# A nanobody against a ParE-like toxin domain

The starting nanobody sat along a helix of its target, the ParE-like toxin domain-containing protein of a bacterial type II toxin-antitoxin system, with all three CDRs taking part. All structures here were computed, and each effect comes from a prediction model's assessment of the interface, not from measurement.

Target: MIEVCQSNGFRRAYKRLNPNQKADVDDAVSAIVQDPTQGEAKRGDLAGVFVYKFQCVGSRFLLAYEYDPQTRRLLLVGAHENFYRDLKR

Starting nanobody: QVQLVESGGGLVQPGGSLRLSCVASGFTFSSNTNYAMGWFRQAPGKEREGLSRIHFLLGGSTSYSDSVKGRFTISRDNAKNTVYLQMNSLKPEDTAVYYCARADKYTRGKWEFDYWGQGTQVTVSS

Predicted complex (target, then binder):
Amino acid sequence: MIEVCQSNGFRRAYKRLNPNQKADVDDAVSAIVQDPTQGEAKRGDLAGVFVYKFQCVGSRFLLAYEYDPQTRRLLLVGAHENFYRDLKR
Amino acid sequence: QVQLVESGGGLVQPGGSLRLSCVASGFTFSSNTNYAMGWFRQAPGKEREGLSRIHFLLGGSTSYSDSVKGRFTISRDNAKNTVYLQMNSLKPEDTAVYYCARADKYTRGKWEFDYWGQGTQVTVSS
Repeated sequence: MIEVCQSNGFRRAYKRLNPNQKADVDDAVSAIVQDPTQGEAKRGDLAGVFVYKFQCVGSRFLLAYEYDPQTRRLLLVGAHENFYRDLKR
Repeated sequence: QVQLVESGGGLVQPGGSLRLSCVASGFTFSSNTNYAMGWFRQAPGKEREGLSRIHFLLGGSTSYSDSVKGRFTISRDNAKNTVYLQMNSLKPEDTAVYYCARADKYTRGKWEFDYWGQGTQVTVSS
């Protein structure tokens, strides 16, 4: 069983979403839970972080996470603008 | 063994309401699990139509097809291992067999529903 953990940053970002956005984010999370290699591996300051791109109510969203064989740690979700700056905080 | 059993169907007049139940066995509803459940319907001679979906991961978000949005509400009660479909403002075109289903796989932008109930008949007629 894969354990899904949420950072405080993810929780806050998710809480701000409307119901239709949450549905698309839930699908995106399901995708990386089933296959975490779908995200792009990041480098440098974000080494170990993966970013999965998806459509969220017609807009491009990013989902940042870490994983190992037993866990997925959700770090942040949102639109591309300021995403990487917010992720590095 | 996963089993899904629908109930609550019947005959109702246009404008009426029904609440369908889908009792699950062979697994226990819990938050933070990676599957979705949904309601589908099929009228004679028509293709099966997806109506609503509920997630069990994160906040348990819901979604609806345009044909039922605003009239139908999906919900769940984890303690009773049951998913519901509240159907309001029913129309003759809602007449169909209604199915509950579970999907464990999300691939190519779609949930793959592999577990199905036997269905419950809903008839909306004067």

Numbering runs sequentially along each chain, not by an antibody scheme. In CDR2, H55 and S61 hydrogen-bonded to the target's acidic pair, D27 and D26 respectively, R53 formed a salt bridge with D27, and L58 lay in a largely hydrophobic patch around target F10, Y14 and V29. CDR1 placed N34 against target S30 and V33. In CDR3, W111 hydrogen-bonded to target D27, while the backbones of D104 and Y106 bonded to target Q34.

## CDR2 and the acidic pair

Round 1 tried H55W+K105Y, and the modelled interaction got much weaker. H55 had rested on target D26 and bonded to D27, whereas K105 in CDR3 only grazed target Q34. The variant could not be placed reliably. An indole may be too bulky beside the acidic pair, but neither replacement was tested alone.

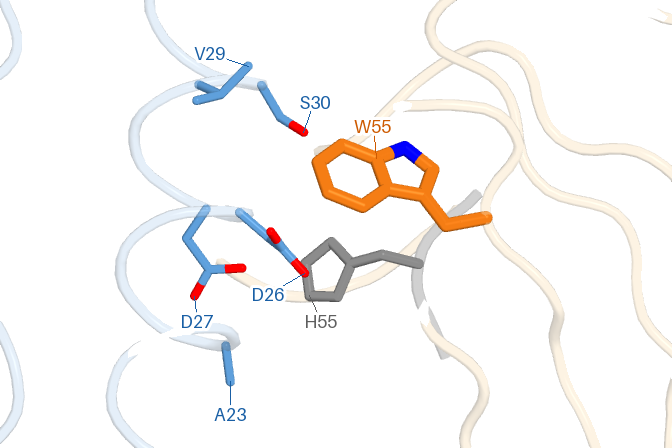
H55W near target D26, D27 and S30, with the old side chain gray, the new one orange and target residues blue. These views use one predicted model apiece and draw its polar contacts as dashes; the text follows the consensus of the predictions, so the two can differ.

In round 2, H55S was predicted to weaken binding. Serine hardly reached target D26 and made no bond to D27, and the binder's N34 lost its hydrogen bond to the backbone of target S30. Position 55 seemed to need more reach than serine offers.

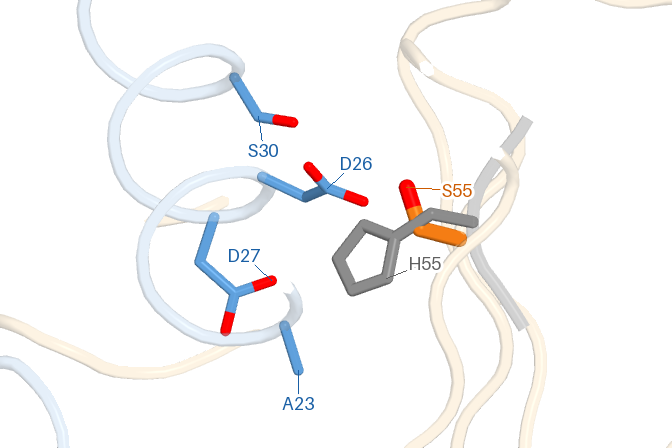
H55S beside target A23, D26, D27 and S30.

Round 3, N32F+G60R+S61H, gave a design predicted to bind far more weakly. N32 in CDR1 and G60 in CDR2 had only brushed the target, but S61 had held target D26 through both backbone and side chain. Disturbing that compact arrangement is a plausible cause, though three replacements and no dependable pose left the matter open.

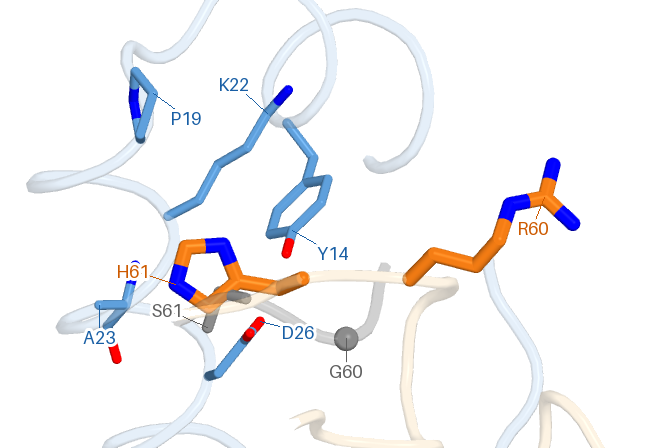
S61H and G60R with target P19, K22, A23 and D26.

With H55R in round 4, the modelled interaction got stronger, and this became the working design. Arginine kept the contact with target D26, extended it to A23, and made a salt bridge with D27 where histidine had made a hydrogen bond. The binder's R53 gave up its own bridge to D27, so the gain probably came from a better-placed charge on a side chain that also lay along the helix.

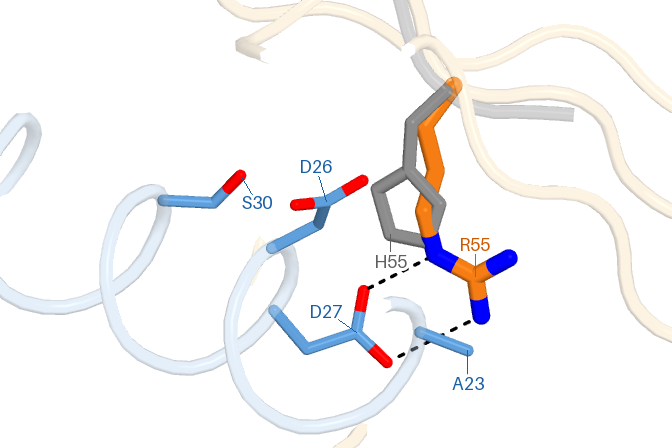
H55R with target A23, D26, D27 and S30.

Round 5 introduced N34T+L58E+K105Q, which was predicted to weaken binding greatly. N34 had bonded to target S30, L58 had nestled among target Q6, F10, Y14, D26 and V29, and K105 had been marginal. No reliable pose emerged. L58E is the natural suspect, since a carboxylate is costly to bury near aromatic rings and an aspartate, but it was not isolated.

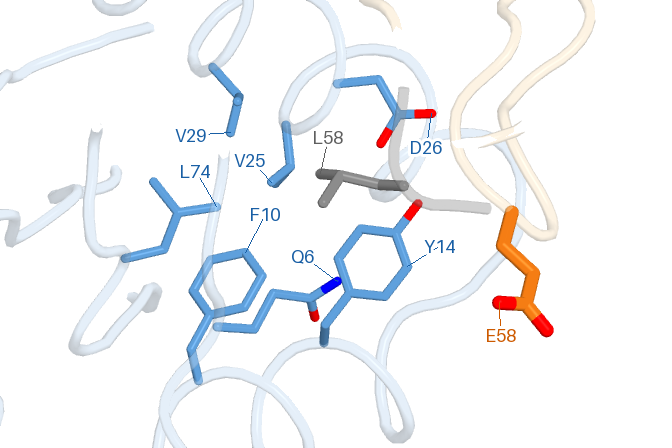
L58E, laid onto the earlier design's pose, among target Q6, F10, Y14, D26 and V29.

L57I+S61R, in round 6, made the modelled interaction much weaker. In the working design L57 lay against target V29 and S30, and isoleucine kept only a faint contact with V29. R61 gained a salt bridge to target D26 and a bond to the backbone of P19, but lacked serine's backbone hydrogen bond to D26. The new contacts apparently did not make up for the close fit lost at one or both positions.

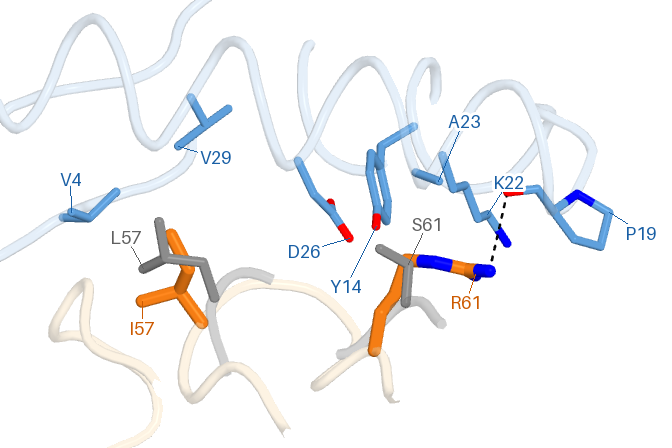
S61R and L57I with target P19, K22, A23, D26 and V29.

## The helix face and the rim of the interface

Round 7 tested Y106S in CDR3, and the variant was predicted to bind more weakly. Tyrosine had covered target D27, S30 and A31 while its backbone bonded to Q34. Serine merely skimmed these residues and the backbone bond was gone, suggesting that side-chain packing here helps hold the main chain in place.

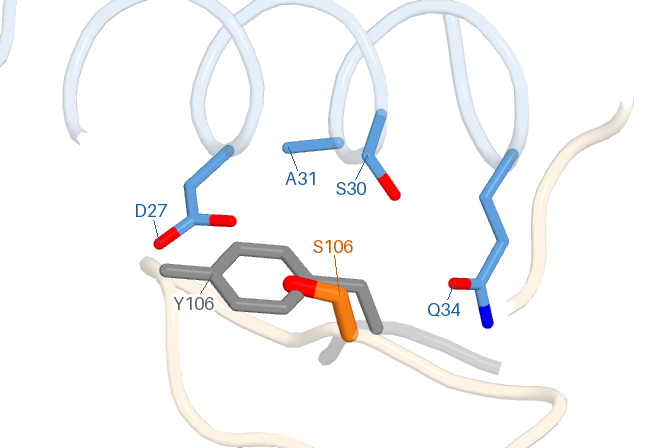
Y106S facing target D27, S30, A31 and Q34.

In round 8, N34A+R55T was predicted to weaken binding sharply. Alanine cannot supply a side-chain bond to target S30 as asparagine can, and threonine has neither the length nor the charge for R55's bridge to target D27. Either loss could have mattered, and the complex was too uncertain to show which.

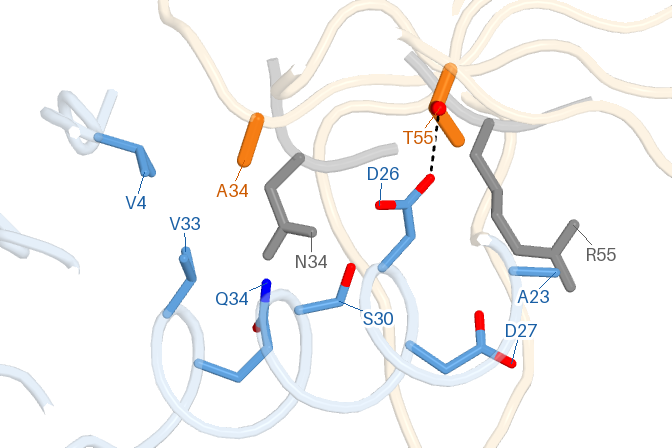
N34A and R55T with target A23, D26, D27, S30 and V33.

Round 9 combined S31D+K110R+F113Y, and the modelled interaction got stronger, so all three joined the working design. Position 31 in CDR1 and positions 110 and 113 in CDR3 had no persistent contact with the target before or after. The contacts do not explain this gain.

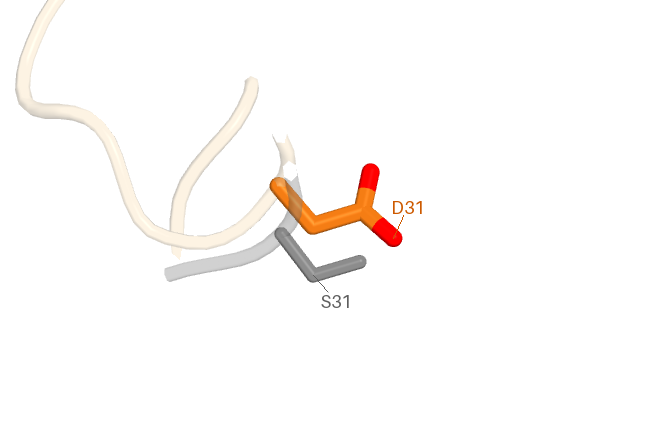
S31D, with no target residue close enough to be drawn.

The round 10 variant, K105Y+Y106F+E112I, was predicted to bind much more weakly. Y105 leaned on target Q34, and F106 still covered target D27 and A31 and added S30, but its backbone no longer bonded to Q34. Position 112 made no lasting contact either way. The lost bond may reflect a shifted loop, although no single replacement can be blamed.

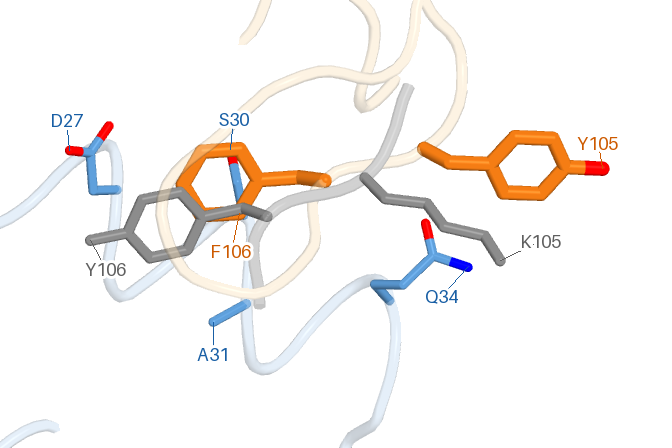
Y106F and K105Y beside target D27, S30, A31 and Q34.

Y106K alone, in round 11, left the modelled interaction far weaker. Tyrosine had lain on target D27 and A31, and with lysine there was no trustworthy pose. A nearby aspartate was evidently not enough to make a positive charge useful, perhaps because this spot calls for a broad nonpolar surface.

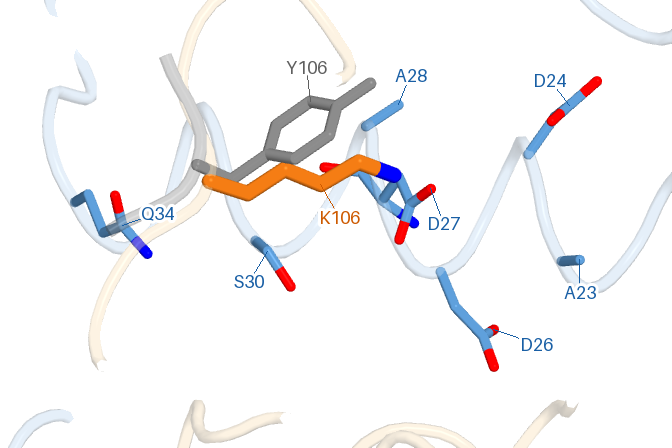
Y106K, laid onto the earlier design's pose, near target D24, D26, D27, S30 and Q34.

Round 12 brought N32G+A36V to CDR1. The pair was predicted to strengthen binding and was carried forward. N32 had made no consistent contact and G32 just grazed target M1, while position 36 had no regular target partner before or after. Glycine's backbone freedom or valine's extra bulk might have settled the loop, but the contacts say little.

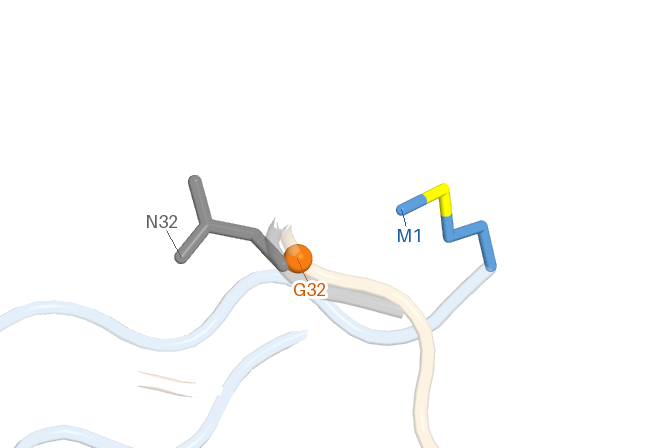
N32G near target M1.

With G60L+W111V in round 13, the modelled interaction got much weaker. G60 had sat at the edge of target D26, and W111 had bonded to target D27 while covering D27 and S30. The variant had no well-defined placement. Valine lacks the indole's NH and broad face, and leucine may have strained the CDR2 turn, so both are suspects.

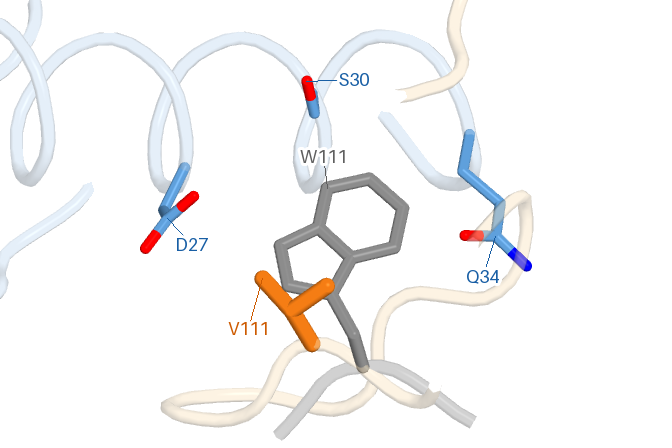
W111V with target D27, S30 and Q34.

D114S, in round 14, left predicted binding essentially unchanged and was not kept. Neither aspartate nor serine at this CDR3 position engaged the target consistently, which fits the lack of effect.

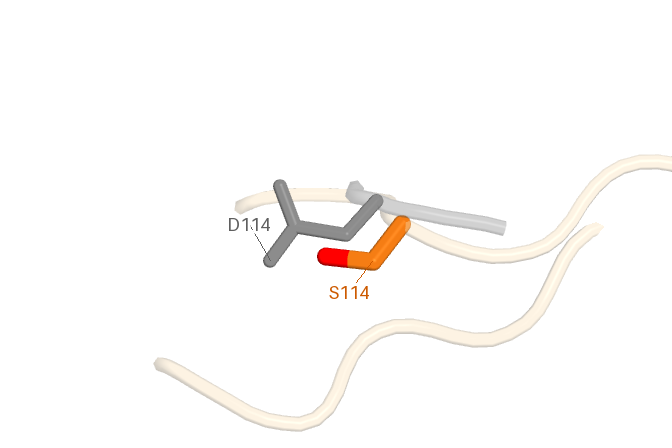
D114S, with no target residue near enough to be shown.

## CDR3 on the helix and CDR2 at the aromatic patch

In round 15, T33E+Y106L gave a nanobody predicted to bind more tightly, and it became the working design. In CDR1, E33 rested on target M1, which threonine had scarcely reached. L106 preserved tyrosine's packing against target D27 and A31 and the backbone bond to Q34. An aromatic ring was therefore dispensable for those contacts, though the gain could belong to either replacement.

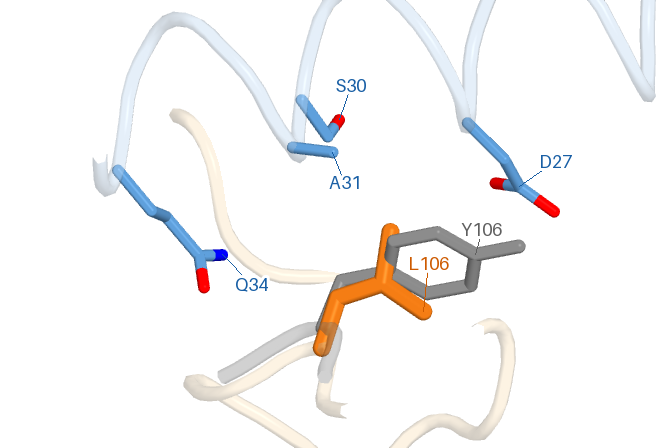
Y106L against target D27, S30, A31 and Q34.

Round 16 tried D31V+L106T, which was predicted to weaken binding severely. The binder's D31 had no stable target contact, whereas L106 had engaged target D27, A31 and Q34. No credible pose was found. A short polar residue faring badly at 106 would echo serine, but an indirect effect of D31V cannot be excluded.

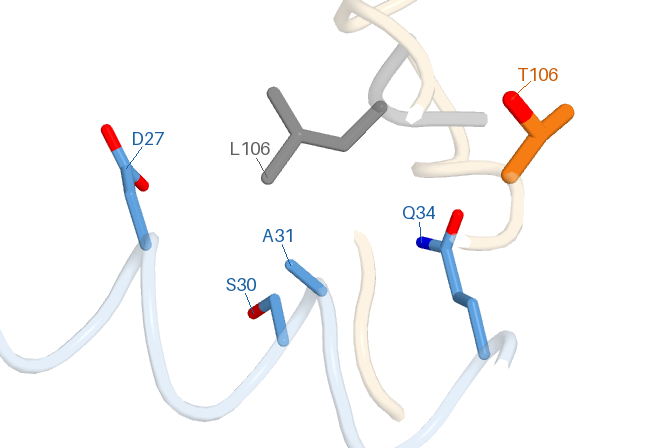
L106T, laid onto the earlier design's pose, with target D27, S30, A31 and Q34.

After L58Y+K105H in round 17, the modelled interaction was much weaker. Tyrosine picked up target V4 but lost leucine's contacts with F10 and Y14, while H105, like lysine, only brushed target Q34. The binder's R55 packing and S61 backbone bond to target D26 also disappeared, although N34 and L106 gained contacts with target S30. Most likely the larger ring did not fit the patch and displaced CDR2, but it was not tested separately.

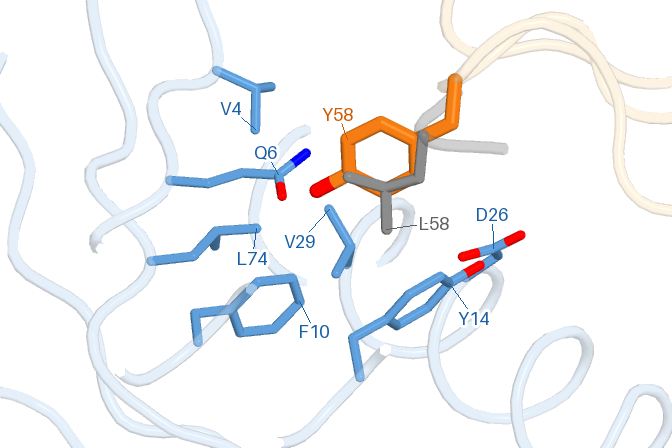
L58Y among target V4, Q6, F10, Y14, D26 and V29.

Round 18 paired R55E+L106Y, and the variant was predicted to bind far more weakly. Y106 made the same contacts as leucine, but E55 exchanged the bridge to target D27 for a negative charge close to D26. The binder's R53 regained its bridge to D27, yet L58 lost target Q6 and S61 lost its backbone bond to target D26. Repulsion from the acidic pair is the likeliest explanation.

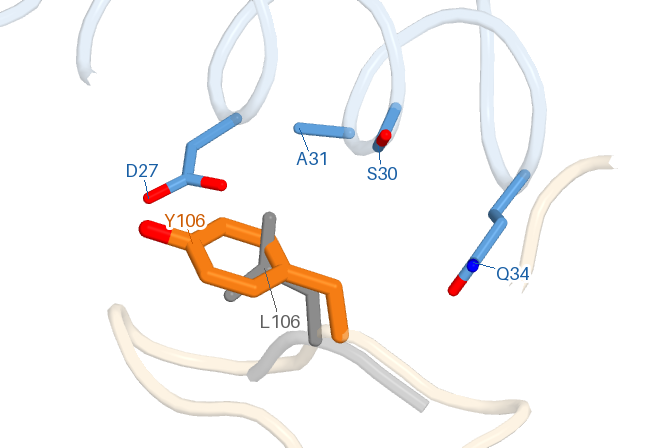
L106Y beside target D27, S30, A31 and Q34.

## The interface as a whole

The best design was the one from round 15, carrying S31D+N32G+T33E+A36V+H55R+Y106L+K110R+F113Y. It was predicted to bind far more tightly than the starting nanobody, with a confidently modelled interface.

Final nanobody: QVQLVESGGGLVQPGGSLRLSCVASGFTFSDGENYVMGWFRQAPGKEREGLSRIRFLLGGSTSYSDSVKGRFTISRDNAKNTVYLQMNSLKPEDTAVYYCARADKLTRGRWEYDYWGQGTQVTVSS

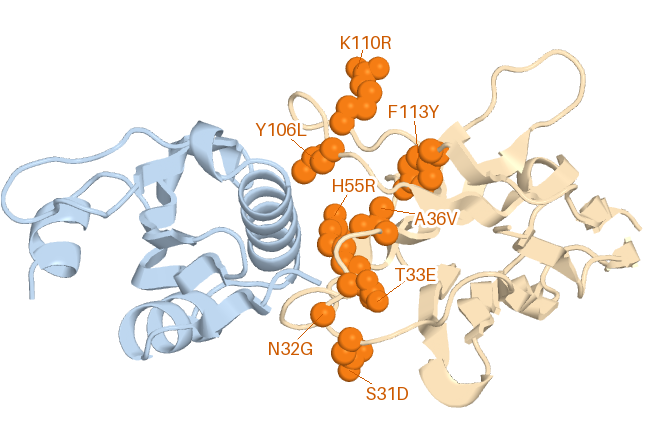
The whole final complex, with the target pale blue, the binder pale orange and side chains that differ from the start as orange spheres.

The predictions favored a binder that meets the target's D26 and D27 with positive charge and hydrogen-bond donors: arginine at 55, the only replacement that helped on its own, with a small serine at 61 and tryptophan at 111. They favored leucine at 58 in the target's F10, Y14 and V29 patch, with L57 alongside. At 106 they favored a sizeable, largely nonpolar side chain, leucine or tyrosine, lying on target D27 and A31 while its backbone and that of D104 bonded to target Q34. The binder's E33 and N34 covered the edge at target M1 and V33, and replacements outside the direct contacts also helped, for reasons that stayed unclear.

The predictions argued against serine at 55 and serine or lysine at 106. Less certainly, because these came in combinations, they also disfavored an acid, threonine or tryptophan at 55, a charge or aromatic ring at 58, bulky residues at 60 and 61, and loss of the indole at 111.